Biochemist: One target glutamate sits ringed by positive side chains from our antibody Fv. The target is a bacterial hemolysin-type calcium-binding region.

The target sequence is: MQHVLTNVDAEYFGSANGTEFQLDNVSYFTNQHAGLHGGAGIDTLKLTGAGQTLDVSKLLNVGGHDKITSIEVIDITGVGNNTLKLSMRDVLELGHENVFRNDGHTQLMVNGNAGDRVELSGMSGLAIGKGQWTNQGLISLNGQAYMVYENAALHVELLVQSSISTQLV

The starting Fv is: VH: QVQLVESGGGVVQPGRSLRLSCAASGFTISSYNMHWVRQAPGKGLEWVAVIRKKDGKTYSVDSVKGRFTISRDNSKNTLFLQMNSLRAEDTAVYYCAKLLGGTRGEGDGFVWGQGTTVTVSS VL: QSVLTQPPSVSAAPGQKVTISCSGSSSDGGDYGVSWYQQLPGTAPKLLIYDNNKRASGIPDRFSGSKSGTSTTLGITGLQTGDEADYYCGTEDLANRRWVFGGGTKLTVL

The predicted pose of the binder on its target:
Amino acid sequence: MQHVLTNVDAEYFGSANGTEFQLDNVSYFTNQHAGLHGGAGIDTLKLTGAGQTLDVSKLLNVGGHDKITSIEVIDITGVGNNTLKLSMRDVLELGHENVFRNDGHTQLMVNGNAGDRVELSGMSGLAIGKGQWTNQGLISLNGQAYMVYENAALHVELLVQSSISTQLV
Amino acid sequence: QVQLVESGGGVVQPGRSLRLSCAASGFTISSYNMHWVRQAPGKGLEWVAVIRKKDGKTYSVDSVKGRFTISRDNSKNTLFLQMNSLRAEDTAVYYCAKLLGGTRGEGDGFVWGQGTTVTVSS
Amino acid sequence: QSVLTQPPSVSAAPGQKVTISCSGSSSDGGDYGVSWYQQLPGTAPKLLIYDNNKRASGIPDRFSGSKSGTSTTLGITGLQTGDEADYYCGTEDLANRRWVFGGGTKLTVL
Repeated sequence: MQHVLTNVDAEYFGSANGTEFQLDNVSYFTNQHAGLHGGAGIDTLKLTGAGQTLDVSKLLNVGGHDKITSIEVIDITGVGNNTLKLSMRDVLELGHENVFRNDGHTQLMVNGNAGDRVELSGMSGLAIGKGQWTNQGLISLNGQAYMVYENAALHVELLVQSSISTQLV
Repeated sequence: QVQLVESGGGVVQPGRSLRLSCAASGFTISSYNMHWVRQAPGKGLEWVAVIRKKDGKTYSVDSVKGRFTISRDNSKNTLFLQMNSLRAEDTAVYYCAKLLGGTRGEGDGFVWGQGTTVTVSS
Repeated sequence: QSVLTQPPSVSAAPGQKVTISCSGSSSDGGDYGVSWYQQLPGTAPKLLIYDNNKRASGIPDRFSGSKSGTSTTLGITGLQTGDEADYYCGTEDLANRRWVFGGGTKLTVL
């Protein structure tokens, strides 16, 4: 199921089966009542516009409310080179356990094309060496290669399609 | 104005059950991680349980696992703690607590109710 | 690692400054932001500081928080007799999906 979003100050809700929210401009999230809520199933937020930068940290806990919930896949394969900014806290808050791998970790998946970029930050406020991502190498999921970024102590991993350039910041 | 009002405490014998309620106003409970925290007489604060906003999953301290169940009724904006097989060591004031909405990358703090007293004695 | 350590008591005279420390049992020092609570005798805890150094609404600026490494400190200046209370630090233990509190510090204003 697909929702093609317009820049309207409104919330969108997915079905019980997987939903894809198609967003051509991240400025949608600047609307006061913007919200994308996937519900049950594996749900996708897809950036379809050109040269978009999505900073997930600006979408969670905004005045006590999340502008995205129950989104398991972020897809930046849209036109041009797109950038996704994520922290370890963002993955812990947005992701769900065992969605893609049965390893006990909270998981989020990122799909993208060559030229797309992920800026991946750790967890602040921890002792030296405790809030870091560790690159665990490539795995194959549904015929696609994903780089696994993990923090084992926090039971969290990010699955990044291998075409994407990931910068640990 | 955020308000949390606990009820359902009382004096019960060991092995009995109680159900605590927390009526919330000024916010929607399903939009926040909701918690129970208890304090035994003369002791410090002990976290008991949470229900997560994102998926309704629950976690509890090991000493109450299998005996206590946190739940919510979103239509009544009410949080619950079902306490079964009560023991003397469960005697405490039980507080309903809401996380204050925080910024990303940082922890958050609790806003507390007034508490309800549970006494387990023969 | 799931233990927050506070001194059991501190004391100072009215008008003076006091600090209360909160430290983890390991290099984690509490996983993330530390919050501070005041509990006056016979009352519920009240949030003073969240995210290490942010004051809750209505809390005067003589209450402050700071974090250095694995240690977090509550500072209280201009002590008043009404500040006599138990003070608790708390933090989220994300690895175990729970919260932990320090053992509490009794502040006496002499």

Structural biologist: That is Glu97, numbering sequentially along each chain, and it forms salt bridges with heavy Arg52, heavy Lys57 and light Arg97. All structures and outcomes here are computed, so experiments might disagree. Antibody residues are labelled heavy or light; the rest are the target's. Each trial mutates the template, our best design so far.

Biochemist: Does heavy G105T with light G30F outperform the starting design?

Structural biologist: Yes, it is predicted to bind better and becomes the template. Neither position holds a lasting target contact before or after, and light Lys67 loses its hydrogen bond to the Gly125 backbone, so the contacts don't explain the gain.

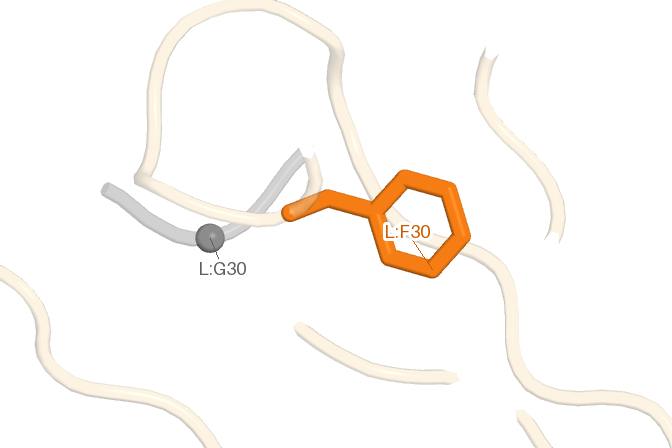
Light G30F, old side chain gray and new orange, with no target residue (blue in close-ups) near enough to draw. Throughout, dashed lines are the polar contacts of just the one model drawn; a bond that most other predictions lack is treated as absent in the text.

Biochemist: Will heavy K57R and G102Q with light A95Y bind worse?

Structural biologist: Yes, far worse in the prediction. In the template, heavy Lys57 pairs with Glu97, heavy Gly102 grazes Asn61, and light Ala95 brushes Ala153, Leu154 and His155. Larger side chains may crowd these spots, but the variant cannot be placed reliably.

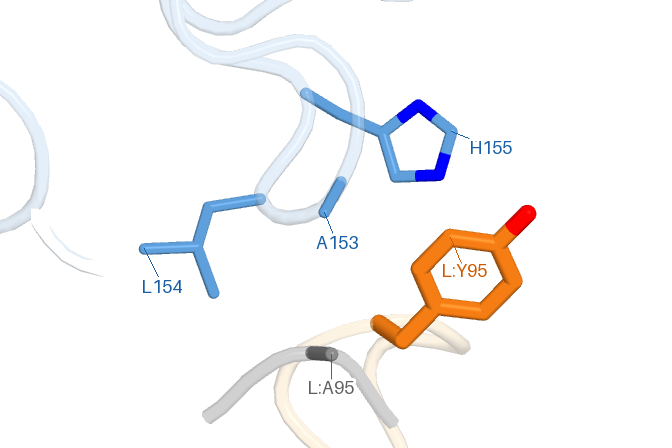
Light A95Y with target Ala153, Leu154 and His155.

Biochemist: Should I expect heavy S31N, T103P and R104G to change binding?

Structural biologist: Expect an improvement; all three carry forward. Heavy Ser31 only skims Gly64, whereas asparagine hydrogen-bonds to His65 and rests against it. Heavy Pro103 lies against Asn61 and Val62, where threonine has no stable contact. Removing heavy Arg104 sacrifices a Glu93 salt bridge and packing against Ser57 and Arg89, but heavy Tyr32 and light Lys67 gain hydrogen bonds to the target backbone. Rigid proline beside flexible glycine may fit the loop better, though no mutation is isolated.

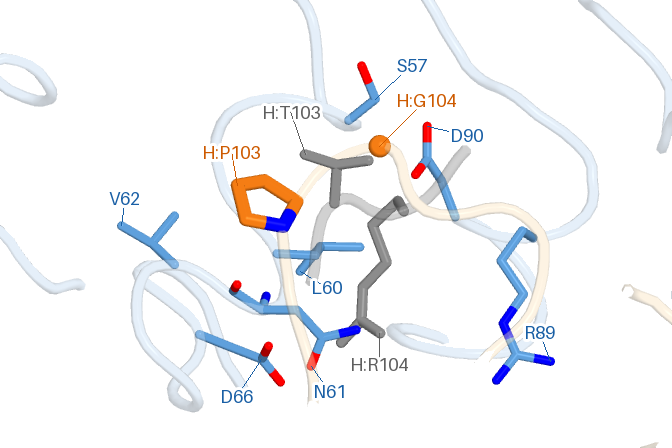
Heavy R104G and T103P with target Ser57, Asn61, Val62 and Arg89.

Biochemist: If built, would heavy Y32S with light S26E beat the template?

Structural biologist: Probably not; it is predicted to fall short. Serine loses heavy Tyr32's hydrogen bond to the Gly63 backbone and its packing against Gly64, and heavy Pro103 slips off Val62. Light position 26 grazes Ala127 either way, so the missing tyrosine is the likelier cause.

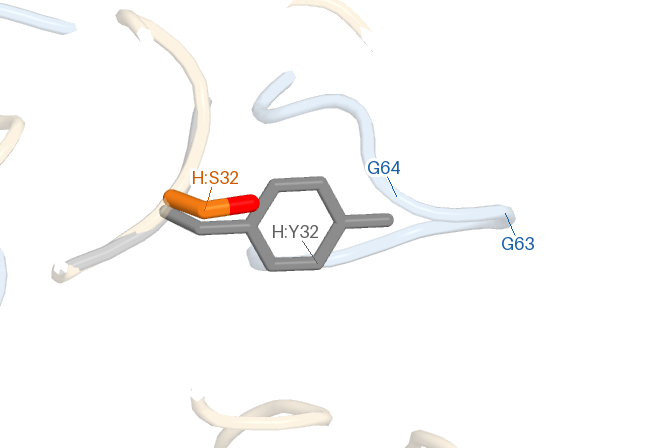
Heavy Y32S with target Gly63 and Gly64.

Biochemist: Is it fair to say light S27A outperforms the template?

Structural biologist: No, predicted binding is on par, so the serine stays. A faint touch on Lys130 disappears, while light Asp31 gains a hydrogen bond to the Ala127 backbone.

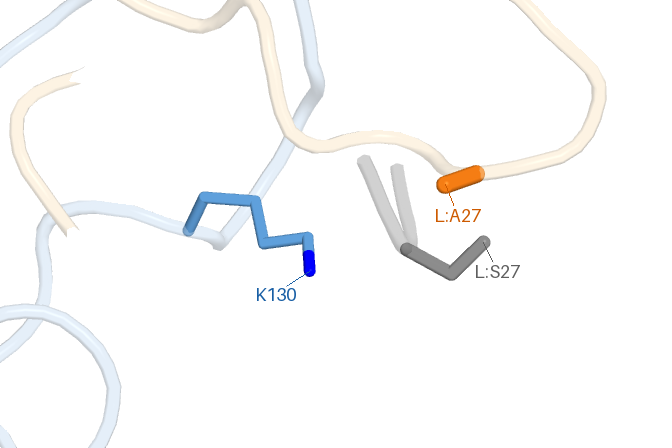
Light S27A with target Lys130.

Biochemist: Is heavy K54V with light S26D and L94E going to bind worse?

Structural biologist: Yes, far worse as modelled, with no dependable placement. Valine cannot reproduce heavy Lys54's hydrogen bonds to the Leu92 and Gly95 backbone, and glutamate puts charge where light Leu94 meets hydrophobic Met123. Either could hurt; light Ser26 only brushes Ala127.

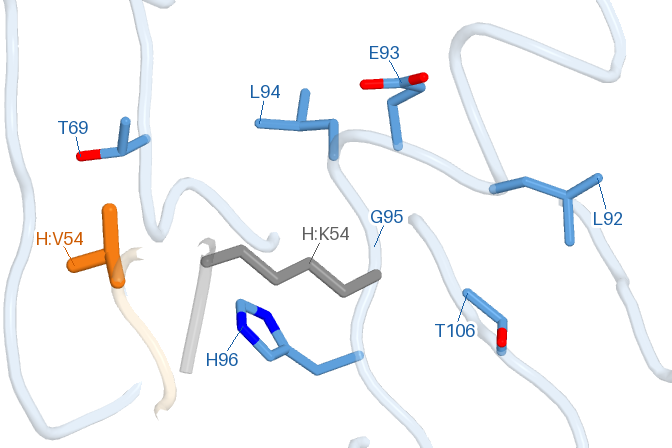
Heavy K54V, overlaid on the template's pose, with target Leu92 and Gly95.

Biochemist: Would heavy P103T with light F30Q and D31H leave binding intact?

Structural biologist: No, predicted binding falls sharply. Heavy position 103 trades packing against Asn61 and Val62 for a backbone hydrogen bond to Asn61 and contact with Arg89, and heavy Tyr32 loses its Gly63 bond. Both light positions remain marginal contacts near Leu126. The heavy loop may shift, but the blame cannot be divided.

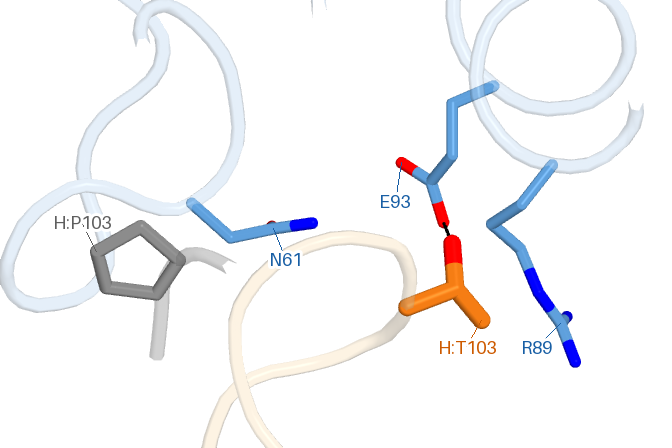
Heavy P103T, with the template overlaid on the new pose, beside target Asn61, Arg89 and Glu93.

Biochemist: Would a variant with heavy N31Y and R52N beat the template?

Structural biologist: Probably not; it is expected to fall far short. Heavy Tyr31 lies against Gly64 and His65 but lacks asparagine's hydrogen bond. Heavy Arg52's salt bridge to Glu97 vanishes, along with those from heavy Lys57 and light Arg97, suggesting that this cluster works as a unit.

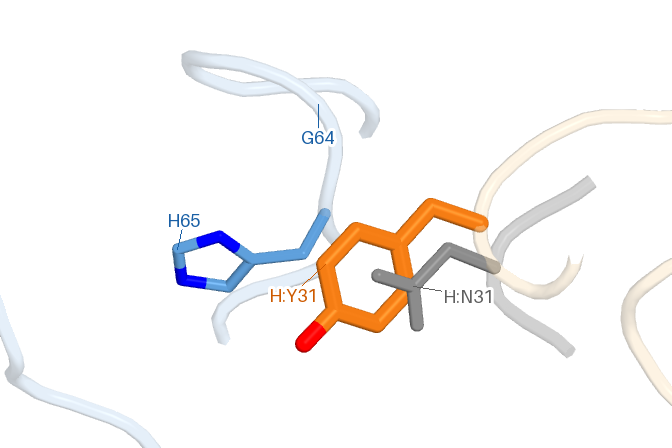
Heavy N31Y with target Gly64 and His65.

Biochemist: Does heavy K54H alone outperform the template?

Structural biologist: No, it is predicted to underperform badly, with no trustworthy binding geometry. Lysine's long, charged side chain probably reaches the Leu92 and Gly95 carbonyls in a way that neither histidine nor valine can.

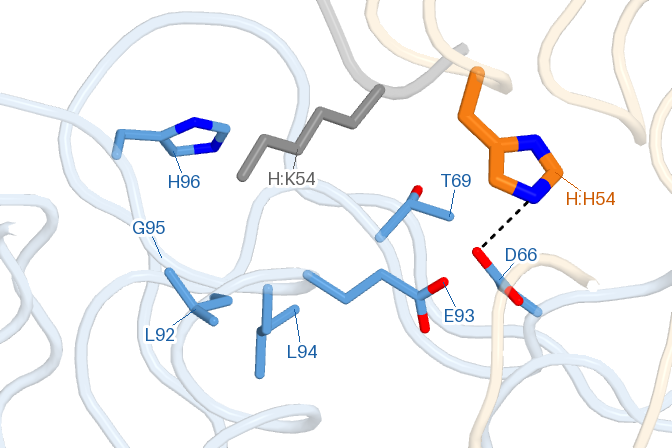
Heavy K54H with target Leu92, Glu93 and Gly95.

Biochemist: Is heavy L100I going to weaken binding?

Structural biologist: No, computed binding improves, and this becomes the template. Neither side chain steadily touches the target. However, heavy Gly104 gains a backbone-to-backbone hydrogen bond with Ser57, heavy Glu106 settles against Met123, and heavy Tyr32 moves its bond from Gly63 to Gly64. Isoleucine branches closer to the backbone, which may reshape the loop.

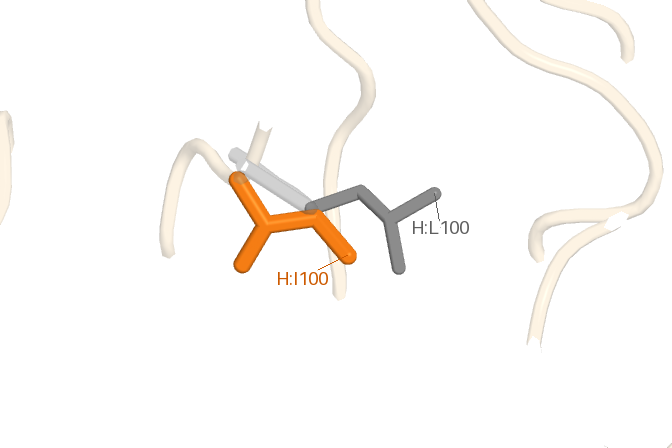
Heavy L100I, with no target residue near enough to draw.

Biochemist: Should I expect heavy D55M to preserve binding or change it?

Structural biologist: Expect a large change for the worse. Heavy Asp55 sits near the like-charged Glu97, so removing it looks helpful, yet the variant finds no convincing pose. The contacts don't explain why.

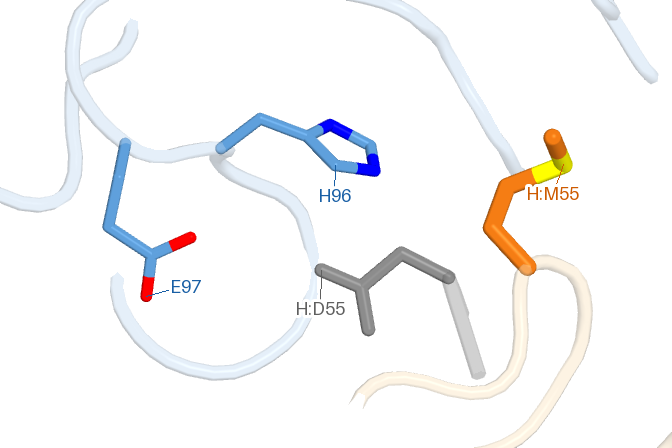
Heavy D55M, overlaid on the template's pose, with target His96 and Glu97.

Biochemist: Assuming heavy P103K were built, would it beat the template?

Structural biologist: Probably not; modelled binding is weaker. Lysine merely skims Ser57, Leu60 and Asn61, where proline nestles against Asn61 and Val62. The contacts gained with heavy L100I also disappear. Proline may hold a loop shape that lysine and threonine do not.

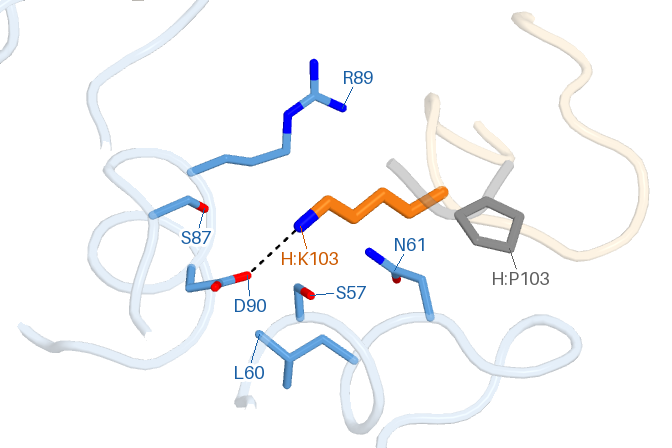
Heavy P103K, with the template overlaid on the new pose, beside target Ser57, Leu60 and Asn61.

Biochemist: Can we say heavy Y32R outperforms the template?

Structural biologist: No, it underperforms in the prediction. Arginine still leans on Gly64 but loses the hydrogen bond to its backbone, and light Lys67 leaves Leu126. Glycines expose their backbone, which plausibly suits tyrosine's flat ring and hydroxyl better than arginine or serine.

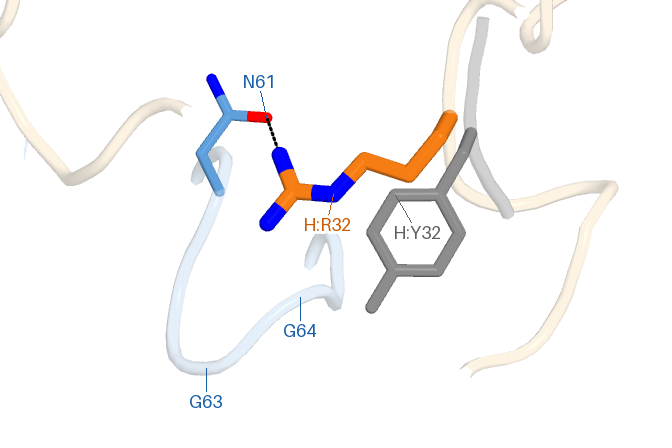
Heavy Y32R with target Asn61, Gly63 and Gly64.

Biochemist: Will heavy G102P with light G29L and D31Y bind worse?

Structural biologist: Yes, far worse by prediction, and its placement is uncertain. In the template, light Asp31 shares a backbone hydrogen bond with Leu126 and fits against Ala127 and Lys130. Heavy Gly102 grazes Leu60 and Asn61, and light Gly29 has no lasting contact. Added bulk or lost glycine flexibility could be responsible.

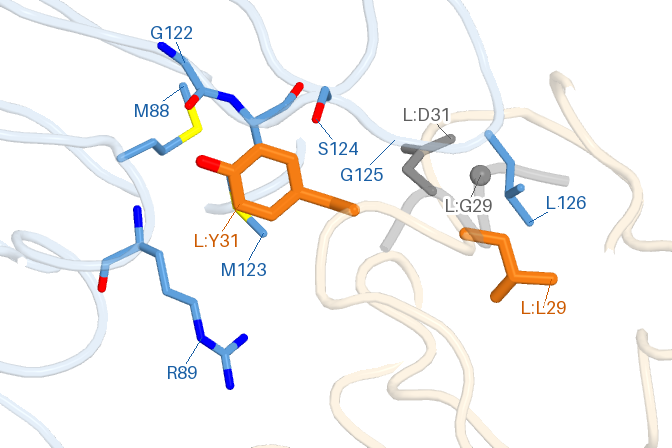
Light D31Y and G29L, overlaid on the template's pose, with target Met123, Gly125 and Leu126.

Biochemist: Do heavy R52H and T105H with light D31Q leave binding intact?

Structural biologist: No, computed binding drops steeply. Heavy His52 loses the Glu97 salt bridge, heavy His105 loses a faint touch on Arg89, and light Gln31 only brushes Leu126. New contacts from heavy Lys54 to Glu93 and light Tyr32 to Arg89 apparently cannot compensate.

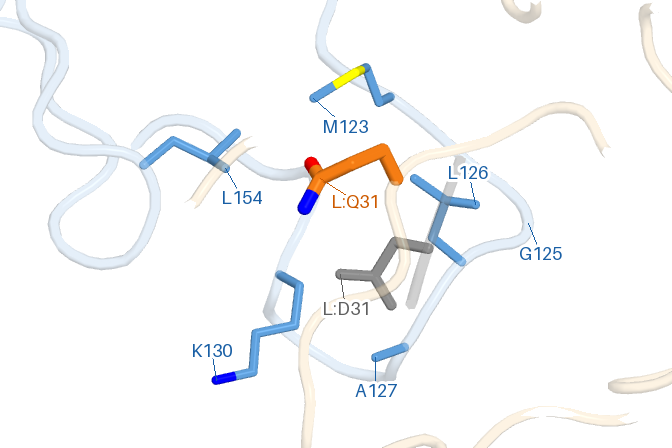
Light D31Q with target Leu126, Ala127 and Lys130.

Biochemist: If made, would heavy K53T and G101Q with light D31W beat the template?

Structural biologist: Probably not; it is predicted to fall far behind, without a reliable pose. Threonine lacks the charge and reach that let heavy Lys53 pair with Asp66 and hydrogen-bond to Asn61. Glutamine adds bulk where heavy Gly101 skims Asn61, and tryptophan may crowd the Leu126 loop. Any could contribute.

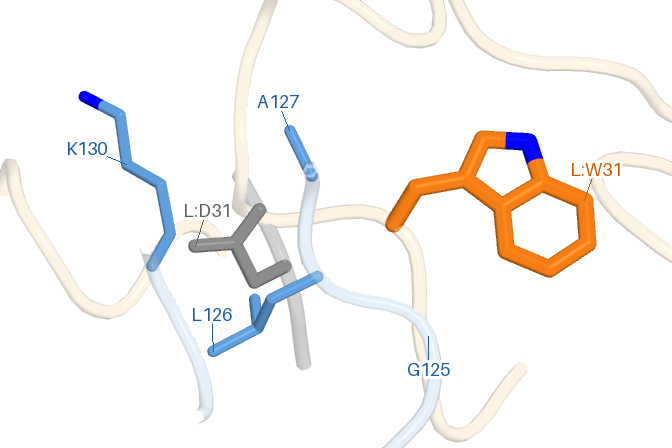
Light D31W with target Gly125, Leu126, Ala127 and Lys130.

Biochemist: Which design comes out best overall?

Structural biologist: The one carrying heavy S31N, L100I, T103P, R104G and G105T with light G30F. It is predicted to bind far better than the start, with moderate confidence in its interface.

Its sequence is: VH: QVQLVESGGGVVQPGRSLRLSCAASGFTISNYNMHWVRQAPGKGLEWVAVIRKKDGKTYSVDSVKGRFTISRDNSKNTLFLQMNSLRAEDTAVYYCAKLIGGPGTEGDGFVWGQGTTVTVSS VL: QSVLTQPPSVSAAPGQKVTISCSGSSSDGFDYGVSWYQQLPGTAPKLLIYDNNKRASGIPDRFSGSKSGTSTTLGITGLQTGDEADYYCGTEDLANRRWVFGGGTKLTVL

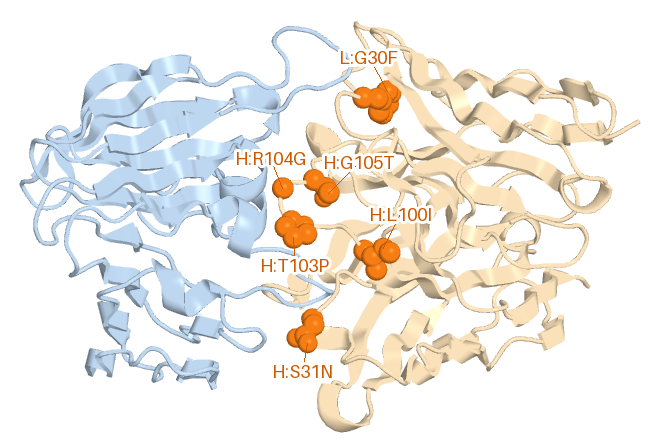
The final complex, target pale blue and binder pale orange, with side chains that differ from the start as orange spheres.

Biochemist: So what does this target want from a binder?

Structural biologist: The predictions favor long, positive side chains at heavy 52, 53 and 54, facing Glu97, Asp66 and the Leu92 and Gly95 backbone, respectively. Single mutations support keeping heavy Lys54, Asp55 and Tyr32, and favor heavy Pro103 against Asn61 and Val62, with heavy Ile100 probably shaping that loop.

The final model also pairs Arg89 with acidic heavy Asp108 and light Glu92, and covers Met123 and Leu154 with light Tyr32 and light Leu94, though no trial isolates these. Compact light Asp31 seems to suit the Leu126 loop, but its replacements all come with other mutations.

The predictions argue against shortening those basic side chains, removing heavy Asp55 just because its charge looks misplaced, and, more tentatively, adding bulk at heavy Gly101, heavy Gly102 or light Asp31.